Interface swaps in a nanobody designed against a Rhizobium immunity protein

The target was the Immunity protein 63 domain-containing protein from Rhizobium leguminosarum.

Target sequence: MQFQGDGMATPYVDLRDNDEIYYVVEERGVELERVKCSSIDDVLYFLFSDITHDMASSHAATHGKPGTEFRRLMFQEQLRLLELASKEWRLKRELEIEEVLRKAPYNDGIT

Starting nanobody, numbered sequentially along the chain: EVQLVESGGGVVQPGGSLRLSCAASGSRFRKLFLYWYRQAAGIERELIATIDSVGGTNYVDSVKGRFTISRDNSENTMYLQMNSLRAEDTGLYYCAAINLGGPRAGQYWGQGTLVTVSS

This is the structural model for those sequences.
């Protein structure tokens, strides 16, 4: 879902004449990402993941607890939001989160 | 591909101050979760400070009150202000970033900047 951007890192979809689909991120007039997607579902997943990331970040900022790392609340809320749209997207995101956490475990021990 | 470049390291006396910078490129900086780690000789890399995408900060006890992490999204740069430095703060300081979503999700590291605290 693309918002009307001001050029500040707003993702959008680029559908080419040859039916190629790209997820594109642009910031301050500079293209940061251009990723070919294999389907409309893939690009929608990226767009919804981006939107729910922002929604989940806002949720975590207002519901944070001492001793609980920000990402715990954020991931929980993002998964909840994605599930409302698609159980398949939620499962896909769970696997991505597991990989992120394998490389960067939660830091509950710092405040 | 996210790139992180640290700077600002150097030699300083105990009690002194340094400000480290981490310039980031290749990603939407405002969405990054940013971290400072340090590594002393013969010791595993230690997380010392975090700053999340909405500006919330956390510190390990050993630096709390002396170090301040901050970010400037308009300059795509994170900082670590280090005050009241001690000999045990000597080490290689790394910035790290986590991109939590999108095609370039993952963890990224800088090459490090050396801080030496000695008389």
């Amino acid at each position: 879902m693309q918002f009307q951007g001001d050029g500040m890192a707003t993702p959008y979809v680029d559908l080419r004449d040859n039916d190629e689909i790209y997820y594109v991120v642009e910031e301050r007039g500079v293209e940061l990402e251009r990723v070919k997607c294999s389907s409309i579902d893939d690009v929608l997943y990226f767009l919804f993941s981006d939107i729910t990331h922002d929604m989940a970040s806002s949720h975590a900022a207002t519901h944070g607890k001492p001793g609980t790392e920000f990402r715990r609340l954020m991931f929980q809320e993002q998964l909840r939001l994605l599930e409302l749209a698609s159980k398949e997207w939620r499962l896909k995101r769970e696997l991505e989160i597991e990989e992120v956490l394998r490389k960067a475990p939660y830091n509950d021990g710092i405040t | 591909e996210v790139q992180l470049v640290e700077s600002g390291g150097g030699v300083v006396q105990p009690g002194g101050s340094l400000r480290l910078s981490c310039a980031a490129s290749g990603s939407r900086f405002r969405k990054l979760f940013l971290y400072w780690y340090r590594q002393a000789a013969g010791i595993e890399r230690e997380l010392i400070a975090t700053i999340d995408s909405v500006g919330g900060t956390n510190y390990v006890d050993s630096v709390k009150g002396r170090f301040t992490i901050s970010r400037d999204n308009s300059e795509n740069t994170m900082y670590l202000q280090m005050n009241s430095l001690r000999a045990e703060d000597t080490g290689l300081y790394y910035c790290a970033a986590i991109n939590l979503g999108g095609p370039r999700a993952g963890q990224y590291w800088g090459q490090g900047t050396l801080v030496t605290v000695s008389s």

Binding was never measured, and every structure and outcome described here came from a predictive model.

Trial 1 made the CDR3 swaps L100P and G102S. Binder L100 lay against target R71, M74 and F75, while G102 grazed target F46. Computed binding went down. S102 hydrogen-bonded to target E33, but P100 lost target R71 and F75, and the salt bridge from binder R30 to target D54 disappeared. Proline may have constrained the loop unfavorably.

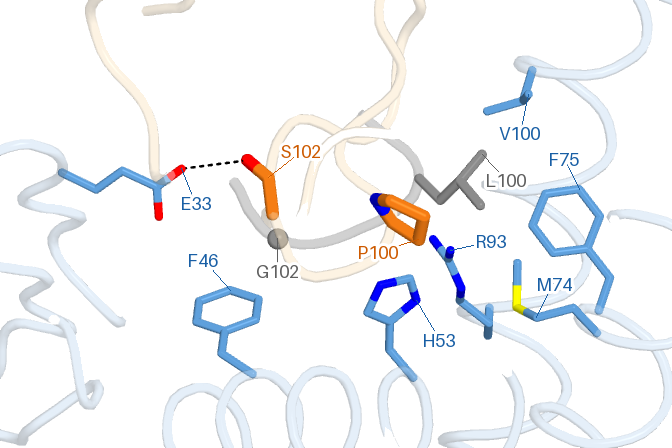
L100P and G102S near target E33, M74 and F75, with old side chains gray, new ones orange and target residues blue. Dashes in these pictures mark polar contacts in a single prediction; the text counts only contacts that most of the models share.

Trial 2 applied D52N and N58S to the starting CDR2, where D52 touched target F70 and N58 met target I110 and T111. The pair was predicted to boost binding and became the incumbent. Both positions kept these neighbors, although a hydrogen bond to the T111 backbone was lost. Removing a charge beside the aromatic F70 may have made burial less costly.

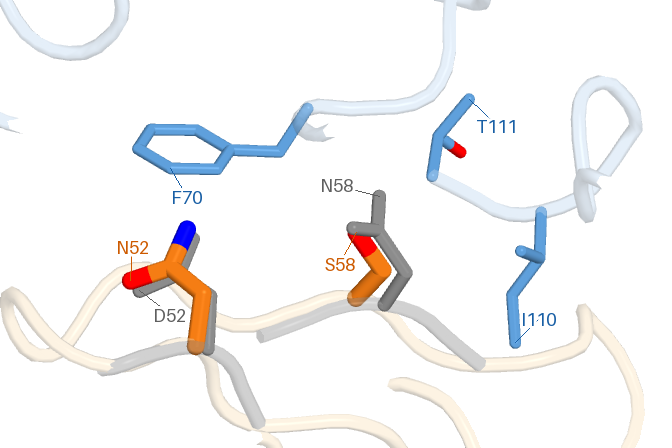
D52N and N58S with target F70, I110 and T111.

Trial 3 combined R28V, K31N, V54S and S58Q. In CDR1, R28 formed a salt bridge with target D50, and K31 with D50 and D54. In CDR2, V54 touched target S57 and F70, and S58 target I110 and T111. The set was expected to reduce affinity. The binder shifted and those salt bridges vanished, which probably outweighed new bonds from Q58 to the target backbone.

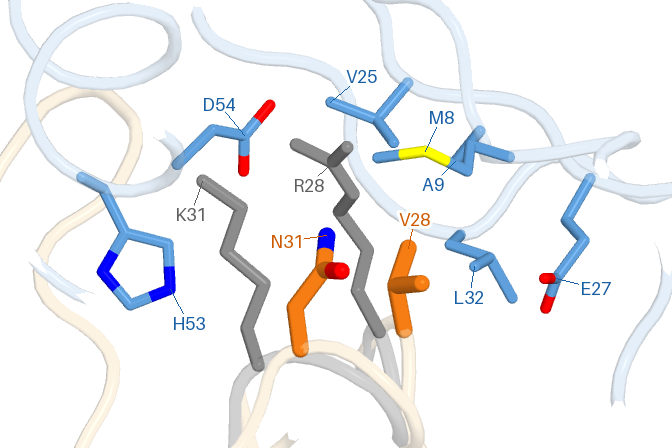
R28V and K31N with target A9, V25, H53 and D54.

Trial 4 paired R28F with Y59R. Besides engaging target D50, binder R28 lay along target A9, P11 and V25, while Y59 in CDR2 shared a backbone hydrogen bond with target T111. Computed binding fell sharply. F28 retained A9 and V25 but no polar contacts, and R59 lost the backbone bond. Either loss could have contributed.

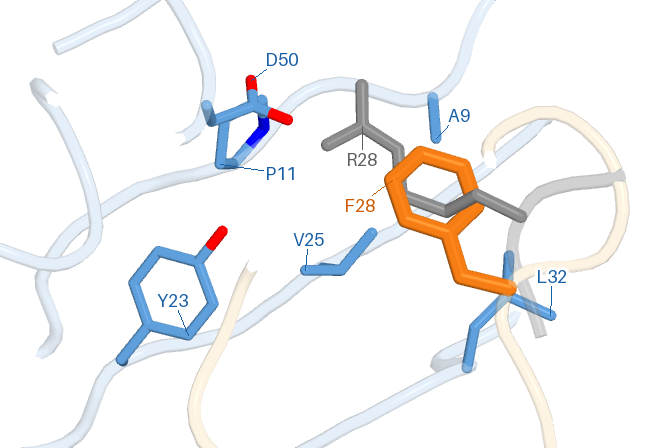
R28F with target A9, P11, V25 and D50.

Trial 5 introduced G26V, L100F, G102M and P103Y. The glycines skimmed target L32 and F46, respectively; L100 touched target M74 and F75, and P103 target E33 and V35. The swaps were predicted to diminish binding greatly. F100 and M102 both found several target neighbors, so contacts alone did not explain the drop, though the added bulk may have strained CDR3.

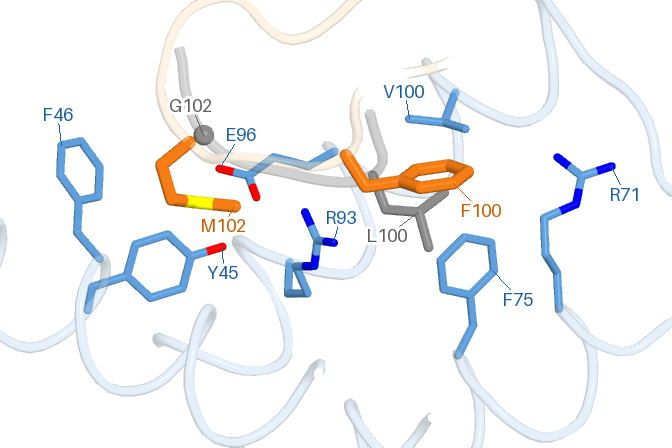
L100F and G102M with target Y45, F46, F75 and R93.

Trial 6 tested L100T and G102S, again replacing the leucine beside target M74 and F75 and the glycine near target F46. Computed binding went up, and both swaps were kept. T100 retained F75 and hydrogen-bonded to target H53, while S102 bonded to target E96. Small hydroxyl side chains seemed to suit this partly polar site. G102S had also appeared in trial 1, hinting that its partner at position 100 mattered.

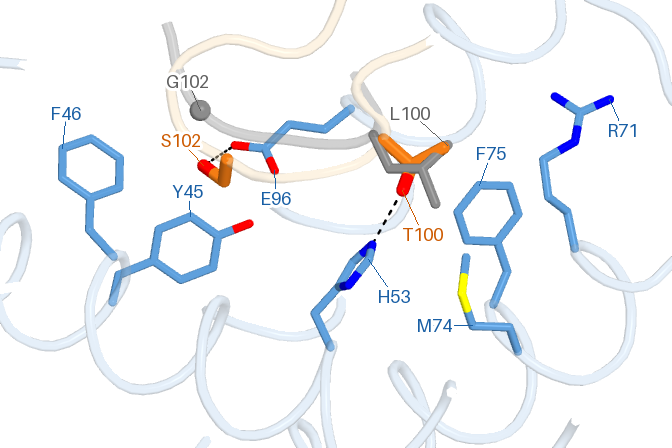
L100T and G102S with target H53, F75 and E96.

Trial 7 made R30V and P103V. Binder R30 paired with target D54, and P103 rested against target Y23, V35 and F46. Predicted binding was essentially unchanged, and the incumbent stayed. V30 made no lasting contact, whereas V103 kept the proline's neighbors and S102 gained a bond to target Y45. The salt bridge was apparently dispensable or compensated for.

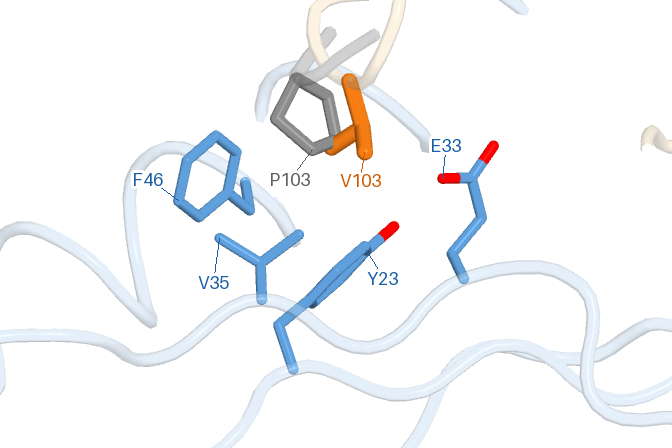
P103V with target Y23, E33, V35 and F46.

Trial 8 combined S27L, R28K, Y35F and T57S. Of these binder positions, only R28 was closely engaged, with target A9, P11, V25 and D50. The set was expected to hurt badly. K28 preserved the D50 salt bridge but lost the rest, including a hydrogen bond to the A9 backbone, suggesting that positive charge alone could not replace arginine.

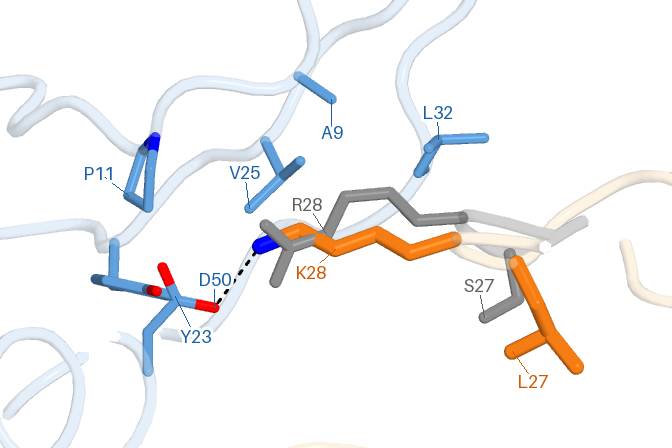
R28K and S27L with target A9, V25, L32 and D50.

Trial 9 altered CDR3 with R104Y and A105G. R104 leaned on target E33, and A105 brushed target V100. Computed binding declined. Neither replacement made close contact, and binder S102 lost its bond to target E96. Removing a positive charge near E33 or adding a flexible glycine may have unsettled the loop.

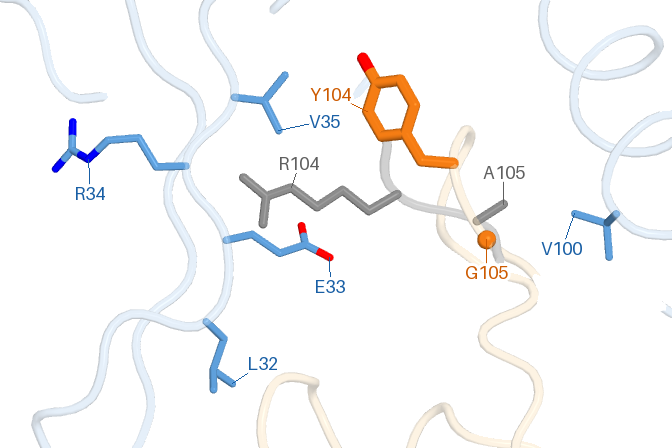
R104Y and A105G with target E33, V35 and V100.

Trial 10 brought together G26Y, F33E, T100E and Q107W. Binder F33 sat against target F70, R71 and M74, T100 bonded to target H53, and the other two were peripheral. The combination was predicted to diminish binding. The binder moved, and although E100 formed a salt bridge with target R93, position 33 lost its former neighbors. A carboxylate probably suited that largely nonpolar patch poorly.

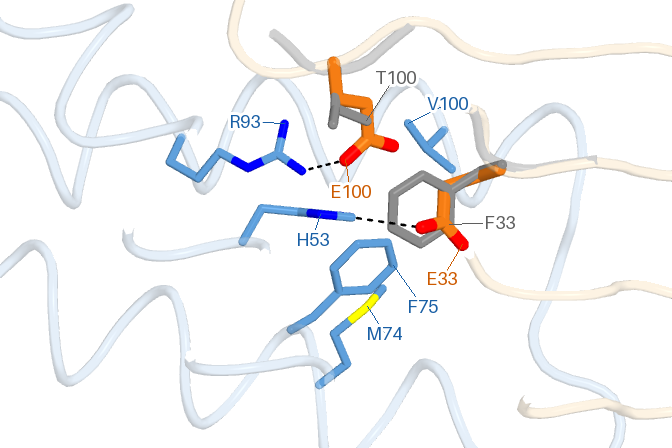
T100E and F33E with target H53, M74 and R93, the old binder overlaid on the new pose.

Trial 11 paired K31T with Q107V. Binder K31 bridged target D50 and D54, while Q107 only skirted target K103 and A104. A large reduction in affinity was expected. V107 settled against K103, but T31 made no stable contact, pointing to the lost salt bridges as the likelier cause.

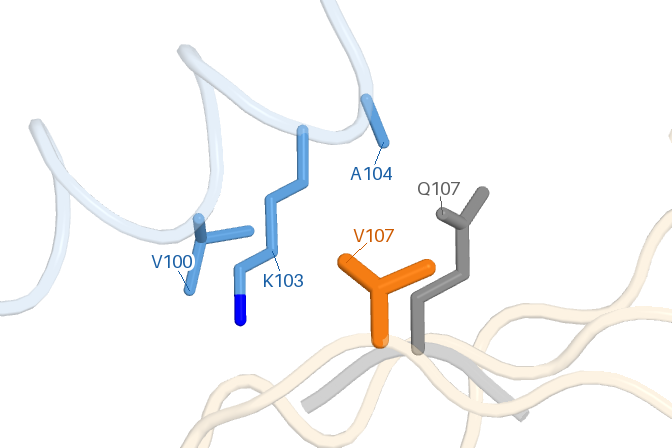
Q107V with target V100, K103 and A104.

Trial 12 tested S53Q and S102N. Binder S53 lay loosely near target S57 and F70, and S102 bonded to target E96. The pair was expected to hurt. Q53 made only glancing contacts, N102 switched to target E33, and binder F33 lost target M74. The larger amides may have fitted less well than the serines.

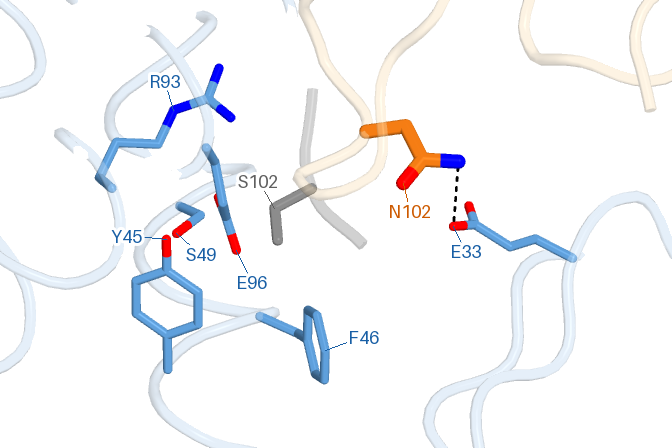
S102N with target E33, Y45, F46 and E96.

Trial 13 made R28E and N52F, replacing the arginine paired with target D50 and the asparagine against target F70. Computed binding dropped steeply. F52 still touched F70, but E28 placed a negative charge beside D50, plausibly turning attraction into repulsion.

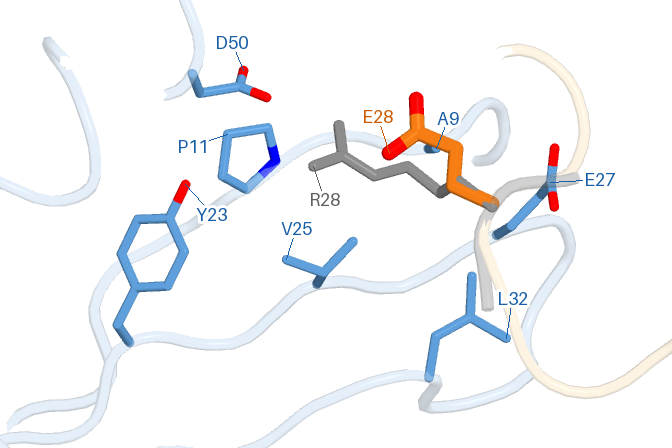
R28E with target A9, P11, V25 and D50.

Trial 14 combined S53V and T100E. Binder S53 had little contact, whereas T100 engaged target H53, F75 and R93. The swaps were expected neither to help nor to hurt, and were not kept. V53 reached target F70, and E100 retained the threonine's contacts while adding a salt bridge to R93. Glutamate thus seemed tolerable here, casting suspicion on the other swaps in trial 10.

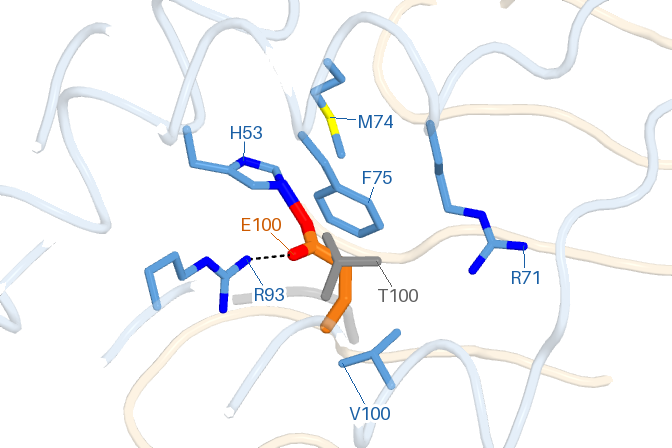
T100E with target H53, F75, R93 and V100.

Trial 15 introduced S53P, V54K, I98V and P103S. Next to the loosely engaged S53, binder V54 touched target A61 and F70; I98 met target A104, and P103 target Y23, V35 and F46. This set was expected to enhance affinity and became the incumbent. K54 lay along a target helix and hydrogen-bonded to its S58, while S103 bonded to target E33. These polar contacts may have explained the gain, since P53 made no steady contact and V98 simply kept A104.

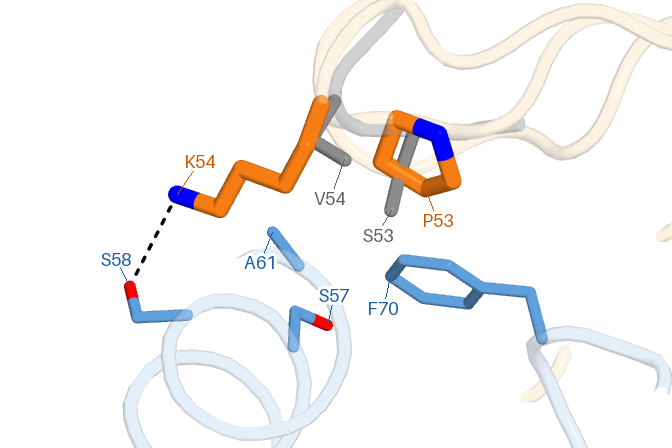
V54K and S53P with target S57, S58, A61 and F70.

Trial 16 restored four starting residues through N52D, S58N, T100L and S103P. Binder N52 and S58 touched target F70 and the I110–T111 tail, respectively, and T100 and S103 bonded to target H53 and E33. The reversal was predicted to diminish binding substantially. Those bonds disappeared, as did bonds from binder S102 to target Y45 and S49. Broader nonpolar contact apparently could not replace this network, though the CDR2 swaps may also have contributed.

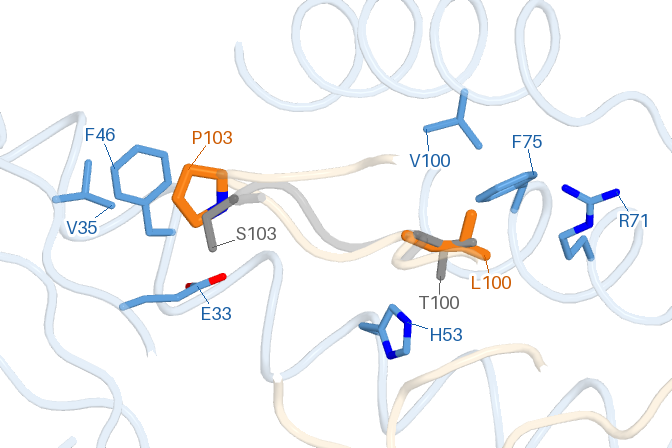
T100L and S103P with target E33, F46, H53 and F75.

Trial 17 paired K31R with N52I. Binder K31 engaged target D50, H53 and D54, and N52 touched target F70. Computed binding went down. R31 kept the D50 salt bridge but lost the bonds to D54 and H53, while I52 spread toward target A61 and binder K54 lost its bond to target S58. Either replacement may have disturbed a well-matched polar arrangement.

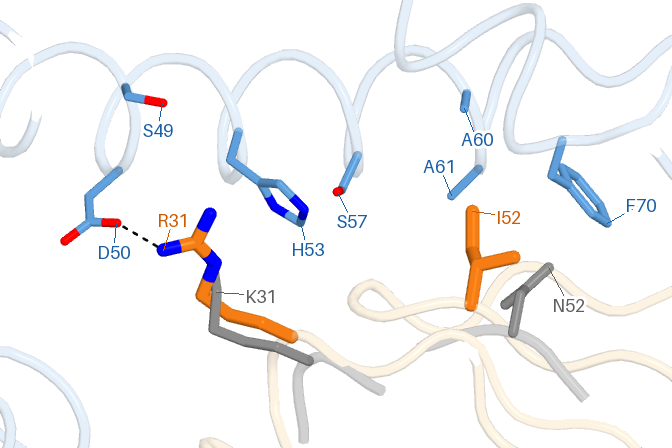
K31R and N52I with target D50, H53, A61 and F70.

The best design was that of trial 15, carrying D52N, S53P, V54K, N58S, I98V, L100T, G102S and P103S. Together these swaps were predicted to boost binding greatly over the start, with a confidently modelled interface.

Final sequence: EVQLVESGGGVVQPGGSLRLSCAASGSRFRKLFLYWYRQAAGIERELIATINPKGGTSYVDSVKGRFTISRDNSENTMYLQMNSLRAEDTGLYYCAAVNTGSSRAGQYWGQGTLVTVSS

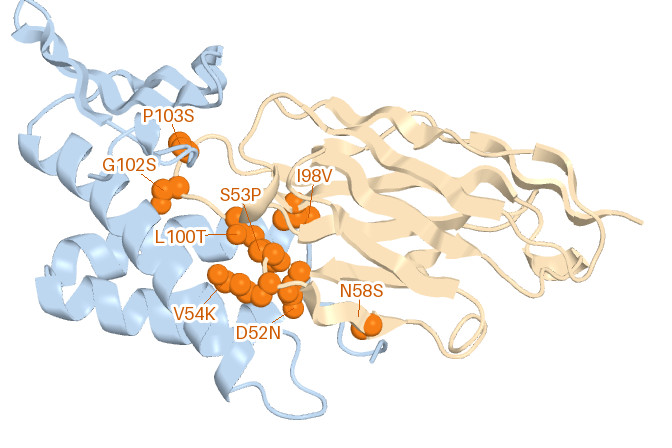
The final complex, with the target pale blue, the binder pale orange and side chains differing from the start as orange spheres.

The predictions favored a binder that met target D50 and D54 with a basic CDR1, specifically R28, which also reached target A9, P11 and V25, and K31. They favored F33 against target F70 and M74, and retained framework L47 and V60 against target I110. In CDR2, the preferred combination was a neutral N52, a long polar K54 and a small S58. In CDR3, it was small hydroxyl side chains at 100, 102 and 103, bonding to target H53, Y45, S49, E96 and E33. Designs that replaced binder R28, K31 or R104, put an acid at 33, or crowded CDR3 with bulky residues were disfavored. Because swaps were always made in groups, these preferences for individual positions remained inferences.